Mutating a minibinder against a Verrucomicrobiae tetratricopeptide repeat protein

The target is a tetratricopeptide repeat protein from Verrucomicrobiae.

Target sequence: MLGELQLGHFEEANKELEALPAEARTSHEDLALRAEFYSQTSSWESLREIADLLVTNWPEDAGHWIFLGYATRRCRSIEEAGKVLKEALVRHGKEPLLHFNLACYAAQSGRLDDARRRLAEAIRLDPGMRKLADKDPDLDPLKEADNSV

Starting binder sequence: MMSPEKKRLIAYLVFQYYIYLSLVEPDASDEEIERALEEYEERLEGKSVEELKREFRELFKEVIRAIMITQGF

Predicted complex (target, then binder):
Amino acid sequence: MLGELQLGHFEEANKELEALPAEARTSHEDLALRAEFYSQTSSWESLREIADLLVTNWPEDAGHWIFLGYATRRCRSIEEAGKVLKEALVRHGKEPLLHFNLACYAAQSGRLDDARRRLAEAIRLDPGMRKLADKDPDLDPLKEADNSV
Amino acid sequence: MMSPEKKRLIAYLVFQYYIYLSLVEPDASDEEIERALEEYEERLEGKSVEELKREFRELFKEVIRAIMITQGF
Repeated sequence: MLGELQLGHFEEANKELEALPAEARTSHEDLALRAEFYSQTSSWESLREIADLLVTNWPEDAGHWIFLGYATRRCRSIEEAGKVLKEALVRHGKEPLLHFNLACYAAQSGRLDDARRRLAEAIRLDPGMRKLADKDPDLDPLKEADNSV
Repeated sequence: MMSPEKKRLIAYLVFQYYIYLSLVEPDASDEEIERALEEYEERLEGKSVEELKREFRELFKEVIRAIMITQGF
């Protein structure tokens, strides 16, 4: 939920958005800002709709695909989110966060061999992903399985 | 005189930076955050519209990373 300071800055940004002609309010930056706002207010269906528009018009930006998967998991299903991120890999096969997210989805679905493979790829692409993996509760099933050996 | 597009981009960047700071500086006071935002806004006022658009795209990447790191997937 937004704090008082965050609401003030949102109101300022929204005021500037409203000052523009309607066609200007559909620019890349306008839509991306709305996506960022919806992510912070947990407006998952709104985020999904905006992120879908963003990936349609600017598919070369991996961040939009990440937002689309993020929202889809929360308002639809982890299975549908996985399909989104697998499609994103066609363009963004070297984006570590896509592989990391897919590892999380696989672990939550009980597909532990797939989770290990995708996590290893994320870490290969960005070693910093190991620290993230240590903290992420989505990967607990993988950690529990490894410890049971 | 600052154009409407430039005003809009600066407001957007200040909001993005607020989100970023809230995620990466969770212990900062409201006063520290507001001061950082004011200083940031002043730096942005000297930039062109094209520089602001480039900065928006770069900060967007950092916000996404910060969200994933702190709020999960």

All structures and binding outcomes here are computed predictions, not measurements.

1. The binder mutation Q16→K is computed to be strongly unfavorable. Q16, in helix 1, lies against target E36 and hydrogen bonds to it. Lysine might seem a natural partner for glutamate, but the variant cannot be placed reliably on the target, so its contacts are unknown. The starting design stays.

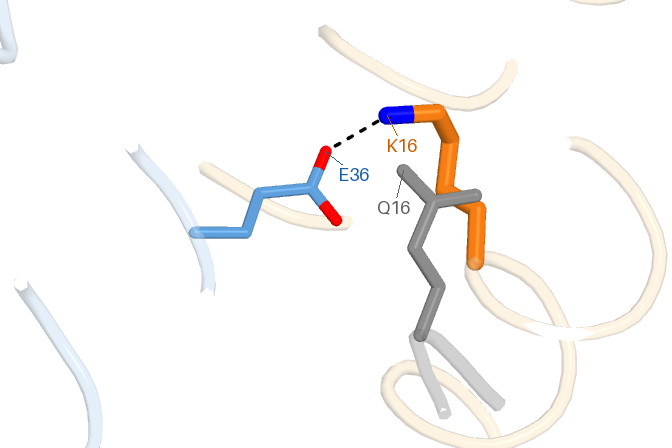
Q16→K beside target E36, with the old side chain in gray, the new one in orange and the target in blue. Only one of the repeated predictions is pictured each time, with dashes for its possible hydrogen bonds; the text counts only contacts that most of the models share.

2. With M68→Y, in helix 3, the binder is predicted to bind more tightly. Methionine touches target I66, Y70 and L97, whereas tyrosine keeps L97 and reaches F100 and L132. Its broad ring probably suits this largely nonpolar patch. The variant becomes the best design so far.

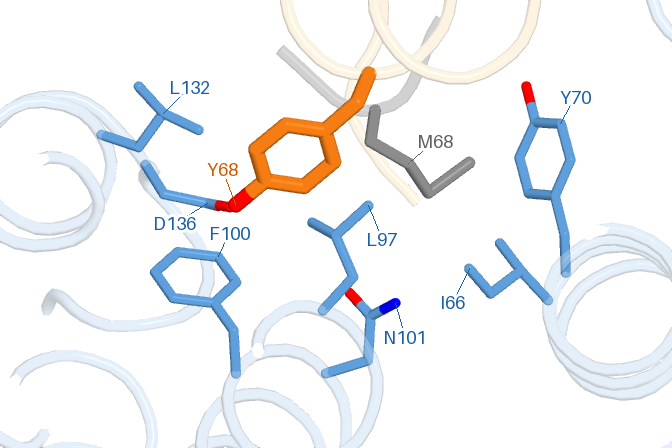
M68→Y among target I66, Y70, L97, F100 and L132.

3. I67→S is predicted to weaken binding greatly. The helix 3 isoleucine rests on target F67, but the small, polar serine finds no lasting partner. The binder shifts, and its Q16 parts from target E36, suggesting that nonpolar packing at position 67 helps seat the whole binder.

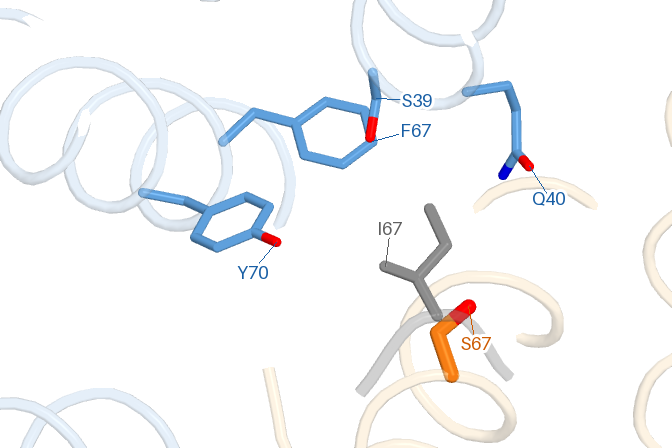
I67→S with target S39, Q40, F67 and Y70.

4. The Y68→N variant is predicted to bind much more weakly than the best design so far. Asparagine still touches target L97 and adds a hydrogen bond to N101, but gives up F100 and L132. One polar bond apparently cannot replace the surface that the ring covers.

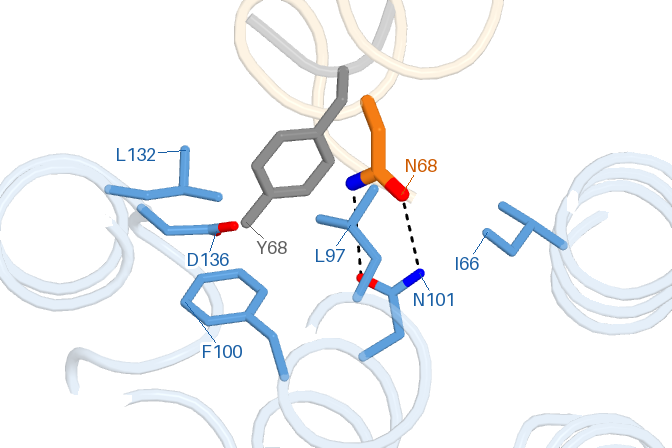
Y68→N near target L97, F100, N101 and L132.

5. F73→A, at the binder's C terminus, is computed to be favorable. Phenylalanine lies against target I66, Y70 and N101, while its backbone hydrogen bonds to target R73 and R74. Alanine keeps both bonds, adds one from its backbone to target D136 and touches C104. Binder Y68 now meets target I66 and Y70 and bonds to N101, so the two rings may have been competing for space. The best design so far now carries Y68 and A73.

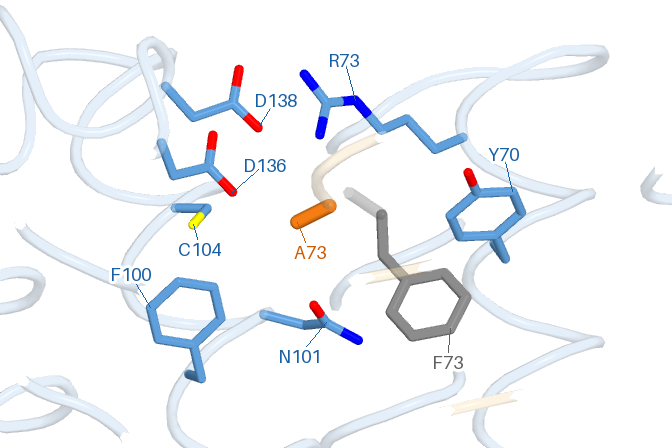
F73→A with target Y70, R73, N101, C104 and D136.

6. Together, L9→V + Y12→F are computed to be highly unfavorable. In helix 1, L9 touches target E29, while Y12 sits among target L20, E29, D30 and L33 and hydrogen bonds to D30. No dependable bound structure emerges for the variant. The missing hydroxyl, the shorter side chain at position 9, or both could be responsible.

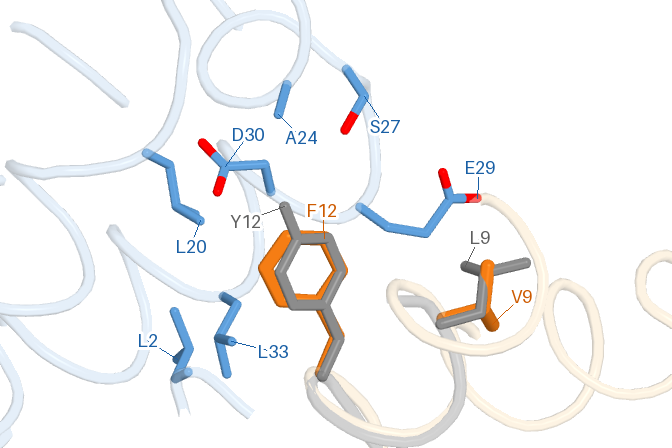
L9→V + Y12→F superimposed on the earlier design's pose, near target L20, E29, D30 and L33.

7. Y68→W gives a binder predicted to bind more weakly. Tryptophan retains target L97 and the hydrogen bond to N101, but trades I66 and Y70 for F100, M129 and L132. Nearby, binder Q71 and A73 lose their bonds to target Q40 and D136, respectively. The larger ring may suit the patch chemically yet disturb the end of the chain, and Y68 is kept.

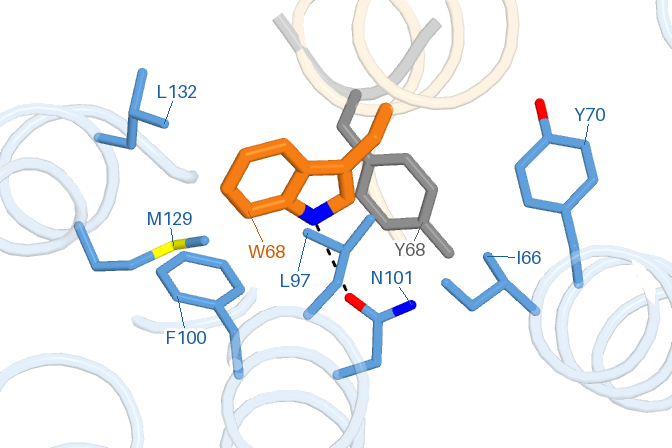
Y68→W among target I66, Y70, L97, F100, N101, M129 and L132.

8. For F56→R, in helix 3, the prediction is much weaker binding. Phenylalanine covers target E29, A32 and L33, of which arginine keeps only L33. The binder moves, pulling its L9 and Y12 away from target E29 and breaking the bond from Y12 to target D30. A flexible, charged side chain seems a poor match for the nonpolar surface of target A32 and L33.

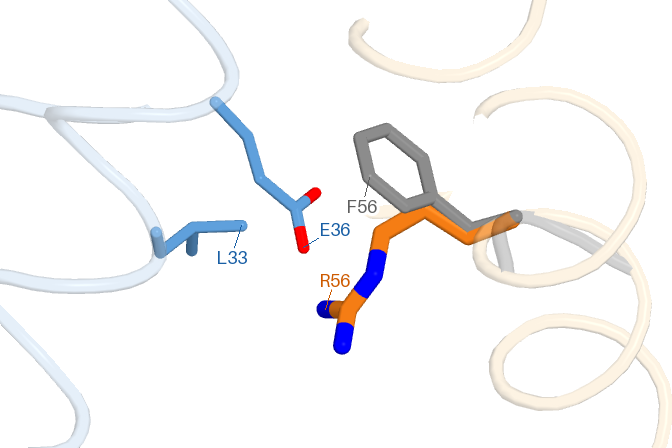
F56→R near target L33 and E36, with the old binder superimposed on the new pose.

9. Y18→T leaves predicted binding essentially unchanged. The helix 1 tyrosine contacts target L5 and F10, and threonine touches Q6 instead. Other contacts are both gained and lost, so this ring appears dispensable. With no clear gain, the mutation is not carried forward.

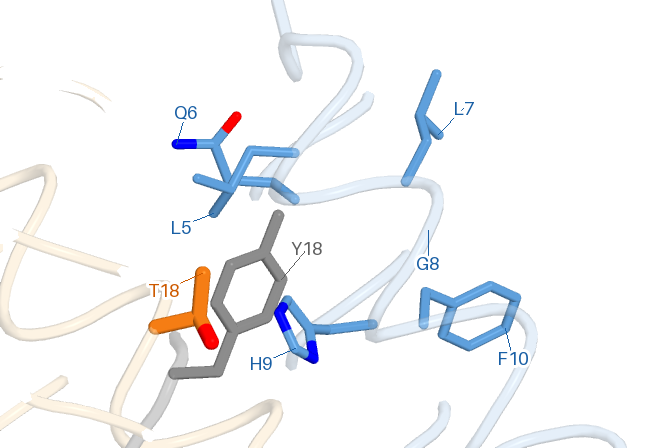
Y18→T alongside target L5, Q6, H9 and F10.

10. The variant I64→W + I67→L is predicted to bind far more weakly. In helix 3, I64 touches target G63 and F67; tryptophan leaves F67 and spreads over A62, G63, I66, E95 and L97. Leucine at position 67 keeps target F67 but loses Y70. Reaching more residues need not mean fitting better, although neither mutation can be blamed individually.

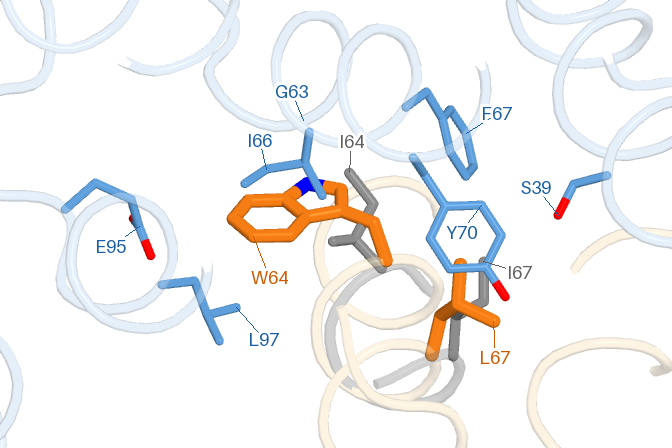
I64→W + I67→L with target G63, I66, F67, Y70, E95 and L97.

11. G72→M, in the terminal loop, is computed to be very unfavorable. Both residues only graze target Y70, R74 and D136, so their direct contacts do not explain the result. Elsewhere, binder Q71 loses its bond to target Q40, and binder I19 and V63 leave target E36. Glycine may permit a backbone shape that other residues resist.

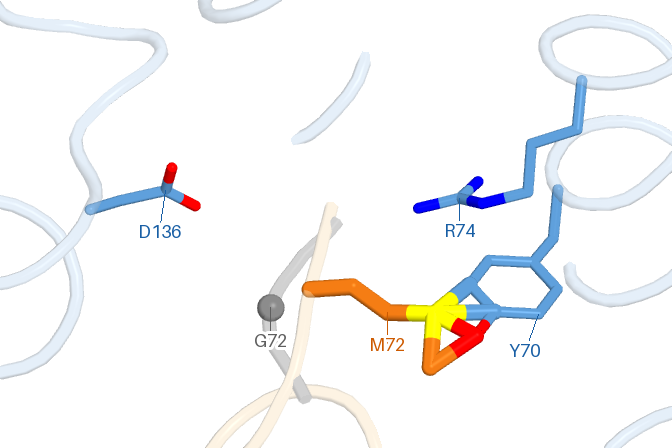
G72→M near target Y70, R74 and D136.

12. Combining F56→V + F60→Y in helix 3 is computed to be about neutral. Valine keeps target E29 but loses A32 and L33. Tyrosine preserves the contacts of F60 with target A32, E36, G63, H64 and F67, and adds a hydrogen bond to H64. A loss and a gain may cancel, and the pair is not adopted.

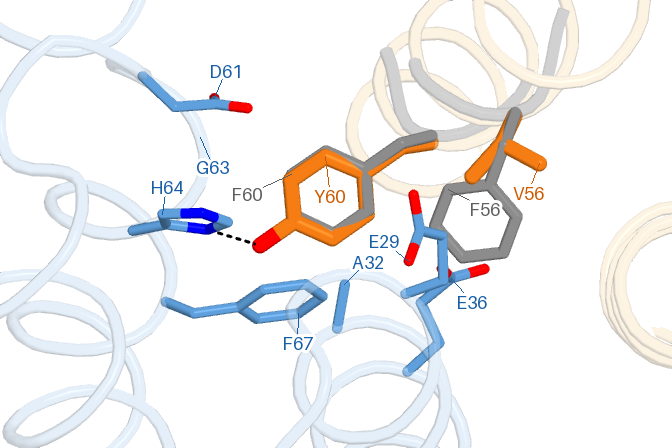
F56→V + F60→Y with target E29, A32, E36, H64 and F67.

13. With A73→P, predicted binding is much weaker. The terminal backbone still bonds to target R73 and R74, but exchanges D136 for Y105, and proline touches target N101 as well as C104. Binder Y68 loses target Y70, and binder Q71 loses target Q40. Proline's rigid ring plausibly forces a less suitable shape on the tail.

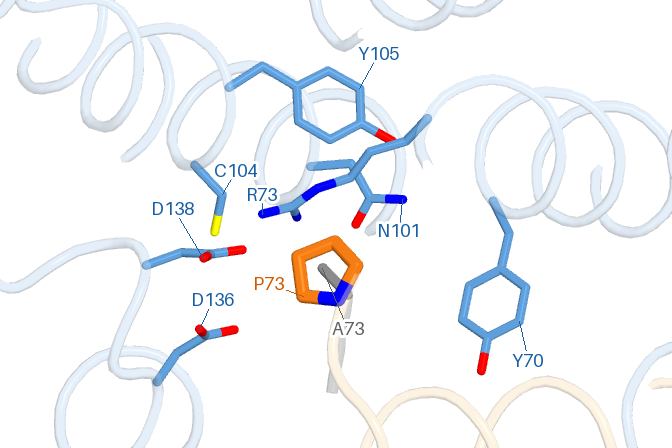
A73→P among target R73, N101, C104, Y105 and D136.

14. K53→Y is computed to be markedly unfavorable. Lysine only brushes target E29, whereas tyrosine settles against it, and binder Y18 gains target H9. These contacts do not account for the outcome, though removing a positive charge near an acidic residue could contribute.

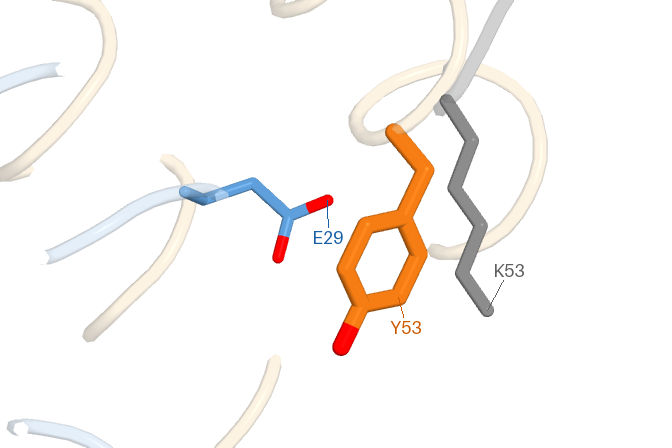
K53→Y beside target E29.

15. A binder carrying G72→N is predicted to bind far more weakly. Asparagine makes a new contact with target P137, but its neighbors in the binder each lose a hydrogen bond: Q71 to target Q40, and A73 to target R73. Since polar and nonpolar replacements both fare badly, glycine's small size or backbone freedom is probably what matters.

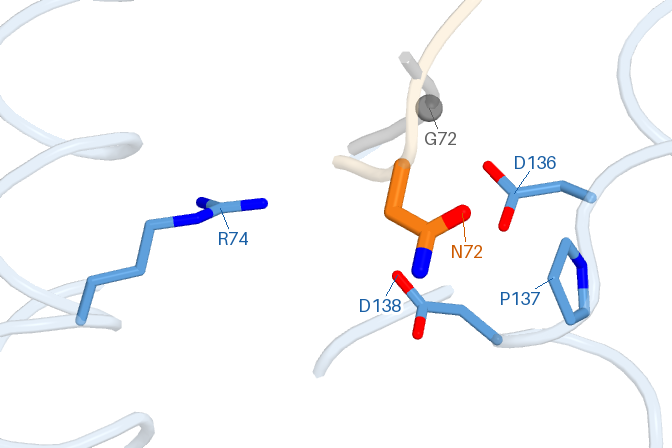
G72→N with target R74, D136, P137 and D138.

16. F60→L is computed to be strongly unfavorable. The ring spans target A32, E36, G63, H64 and F67, while leucine reaches only E36 and F67. Nonpolar character alone seems insufficient here, where a flat aromatic side chain can bridge two target helices.

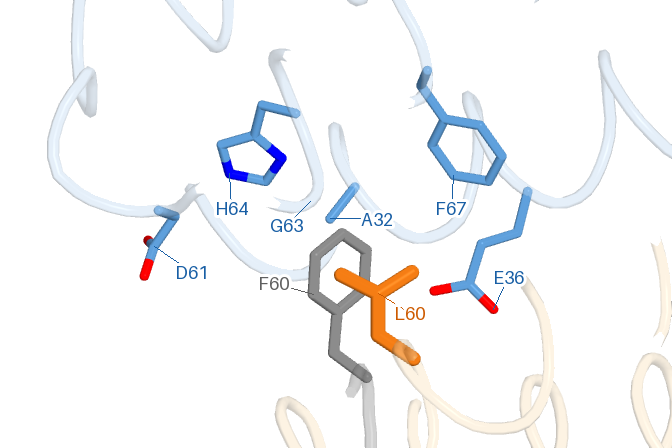
F60→L among target A32, E36, G63, H64 and F67.

17. The binder with D30→S + F60→Y is predicted to bind more tightly. Tyrosine keeps all the contacts of the old ring, reaches target D61 and hydrogen bonds to target H64. Binder position 30, in helix 2, has no persistent target contact before or after, though serine removes a negative charge. The new bond is an appealing explanation, but F60→Y is never tested alone, so the credit belongs to the pair. Both mutations are carried forward.

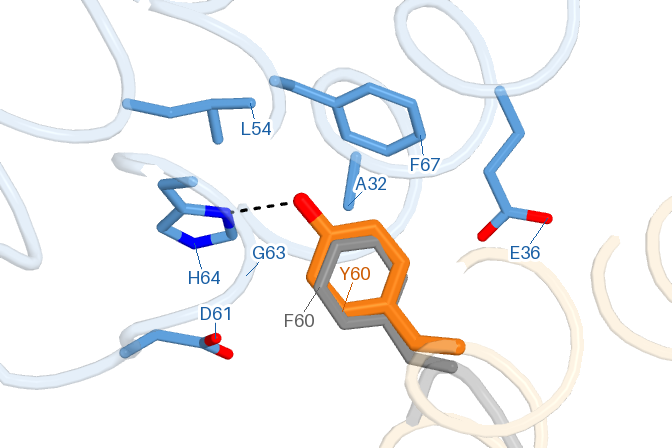
F60→Y with target A32, E36, D61, G63, H64 and F67.

18. R8→M, in helix 1, makes little difference to predicted binding. Arginine only skims target A24, while methionine lies against L20 and A24. The added nonpolar contact brings no evident benefit, and R8 stays.

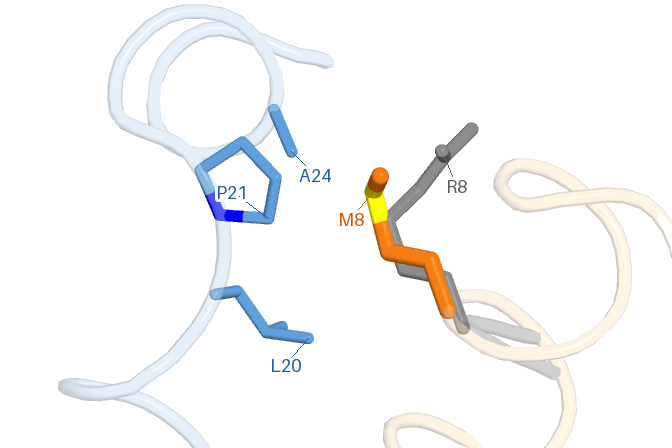
R8→M near target L20, P21 and A24.

The best design overall is variant 17, which carries D30→S + F60→Y + M68→Y + F73→A and is predicted to bind much more tightly than the starting design.

Final binder sequence: MMSPEKKRLIAYLVFQYYIYLSLVEPDASSEEIERALEEYEERLEGKSVEELKREFRELYKEVIRAIYITQGA

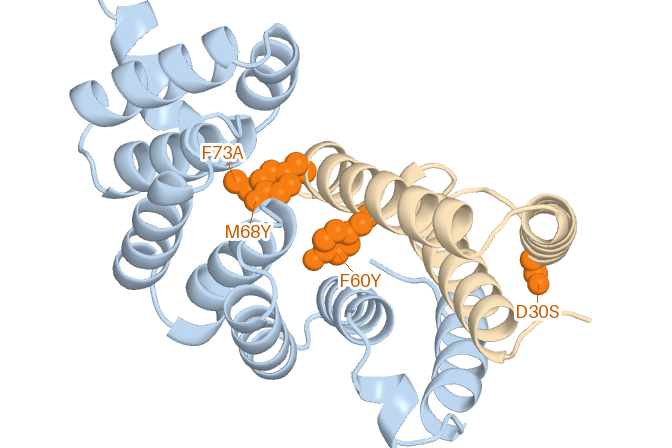
The whole final complex, with the target in pale blue, the binder in pale orange and the side chains that differ from the start as orange spheres.

Against this target, the predictions favor a helix 3 with well-fitted aromatic and aliphatic side chains. Binder F56 covers target A32 and L33, an aromatic ring at position 60 bridges target A32 and E36 to H64 and F67, and the isoleucines at 64 and 67 meet target F67. At position 68, tyrosine is preferred to methionine, asparagine or tryptophan for the patch around target L97, F100 and N101. The tail does best with G72 and A73, the latter offering its backbone to target R73, R74 and D136. In helix 1, the predictions support keeping Q16 against target E36 and the L9 and Y12 pair against target E29, while positions 8 and 18 tolerate the changes tried. They disfavor a positive charge at binder position 16 or 56, a small polar residue at 67 or 68, leucine at 60, tyrosine at 53, the pairing of W64 with L67, and added bulk or rigidity in the last two residues.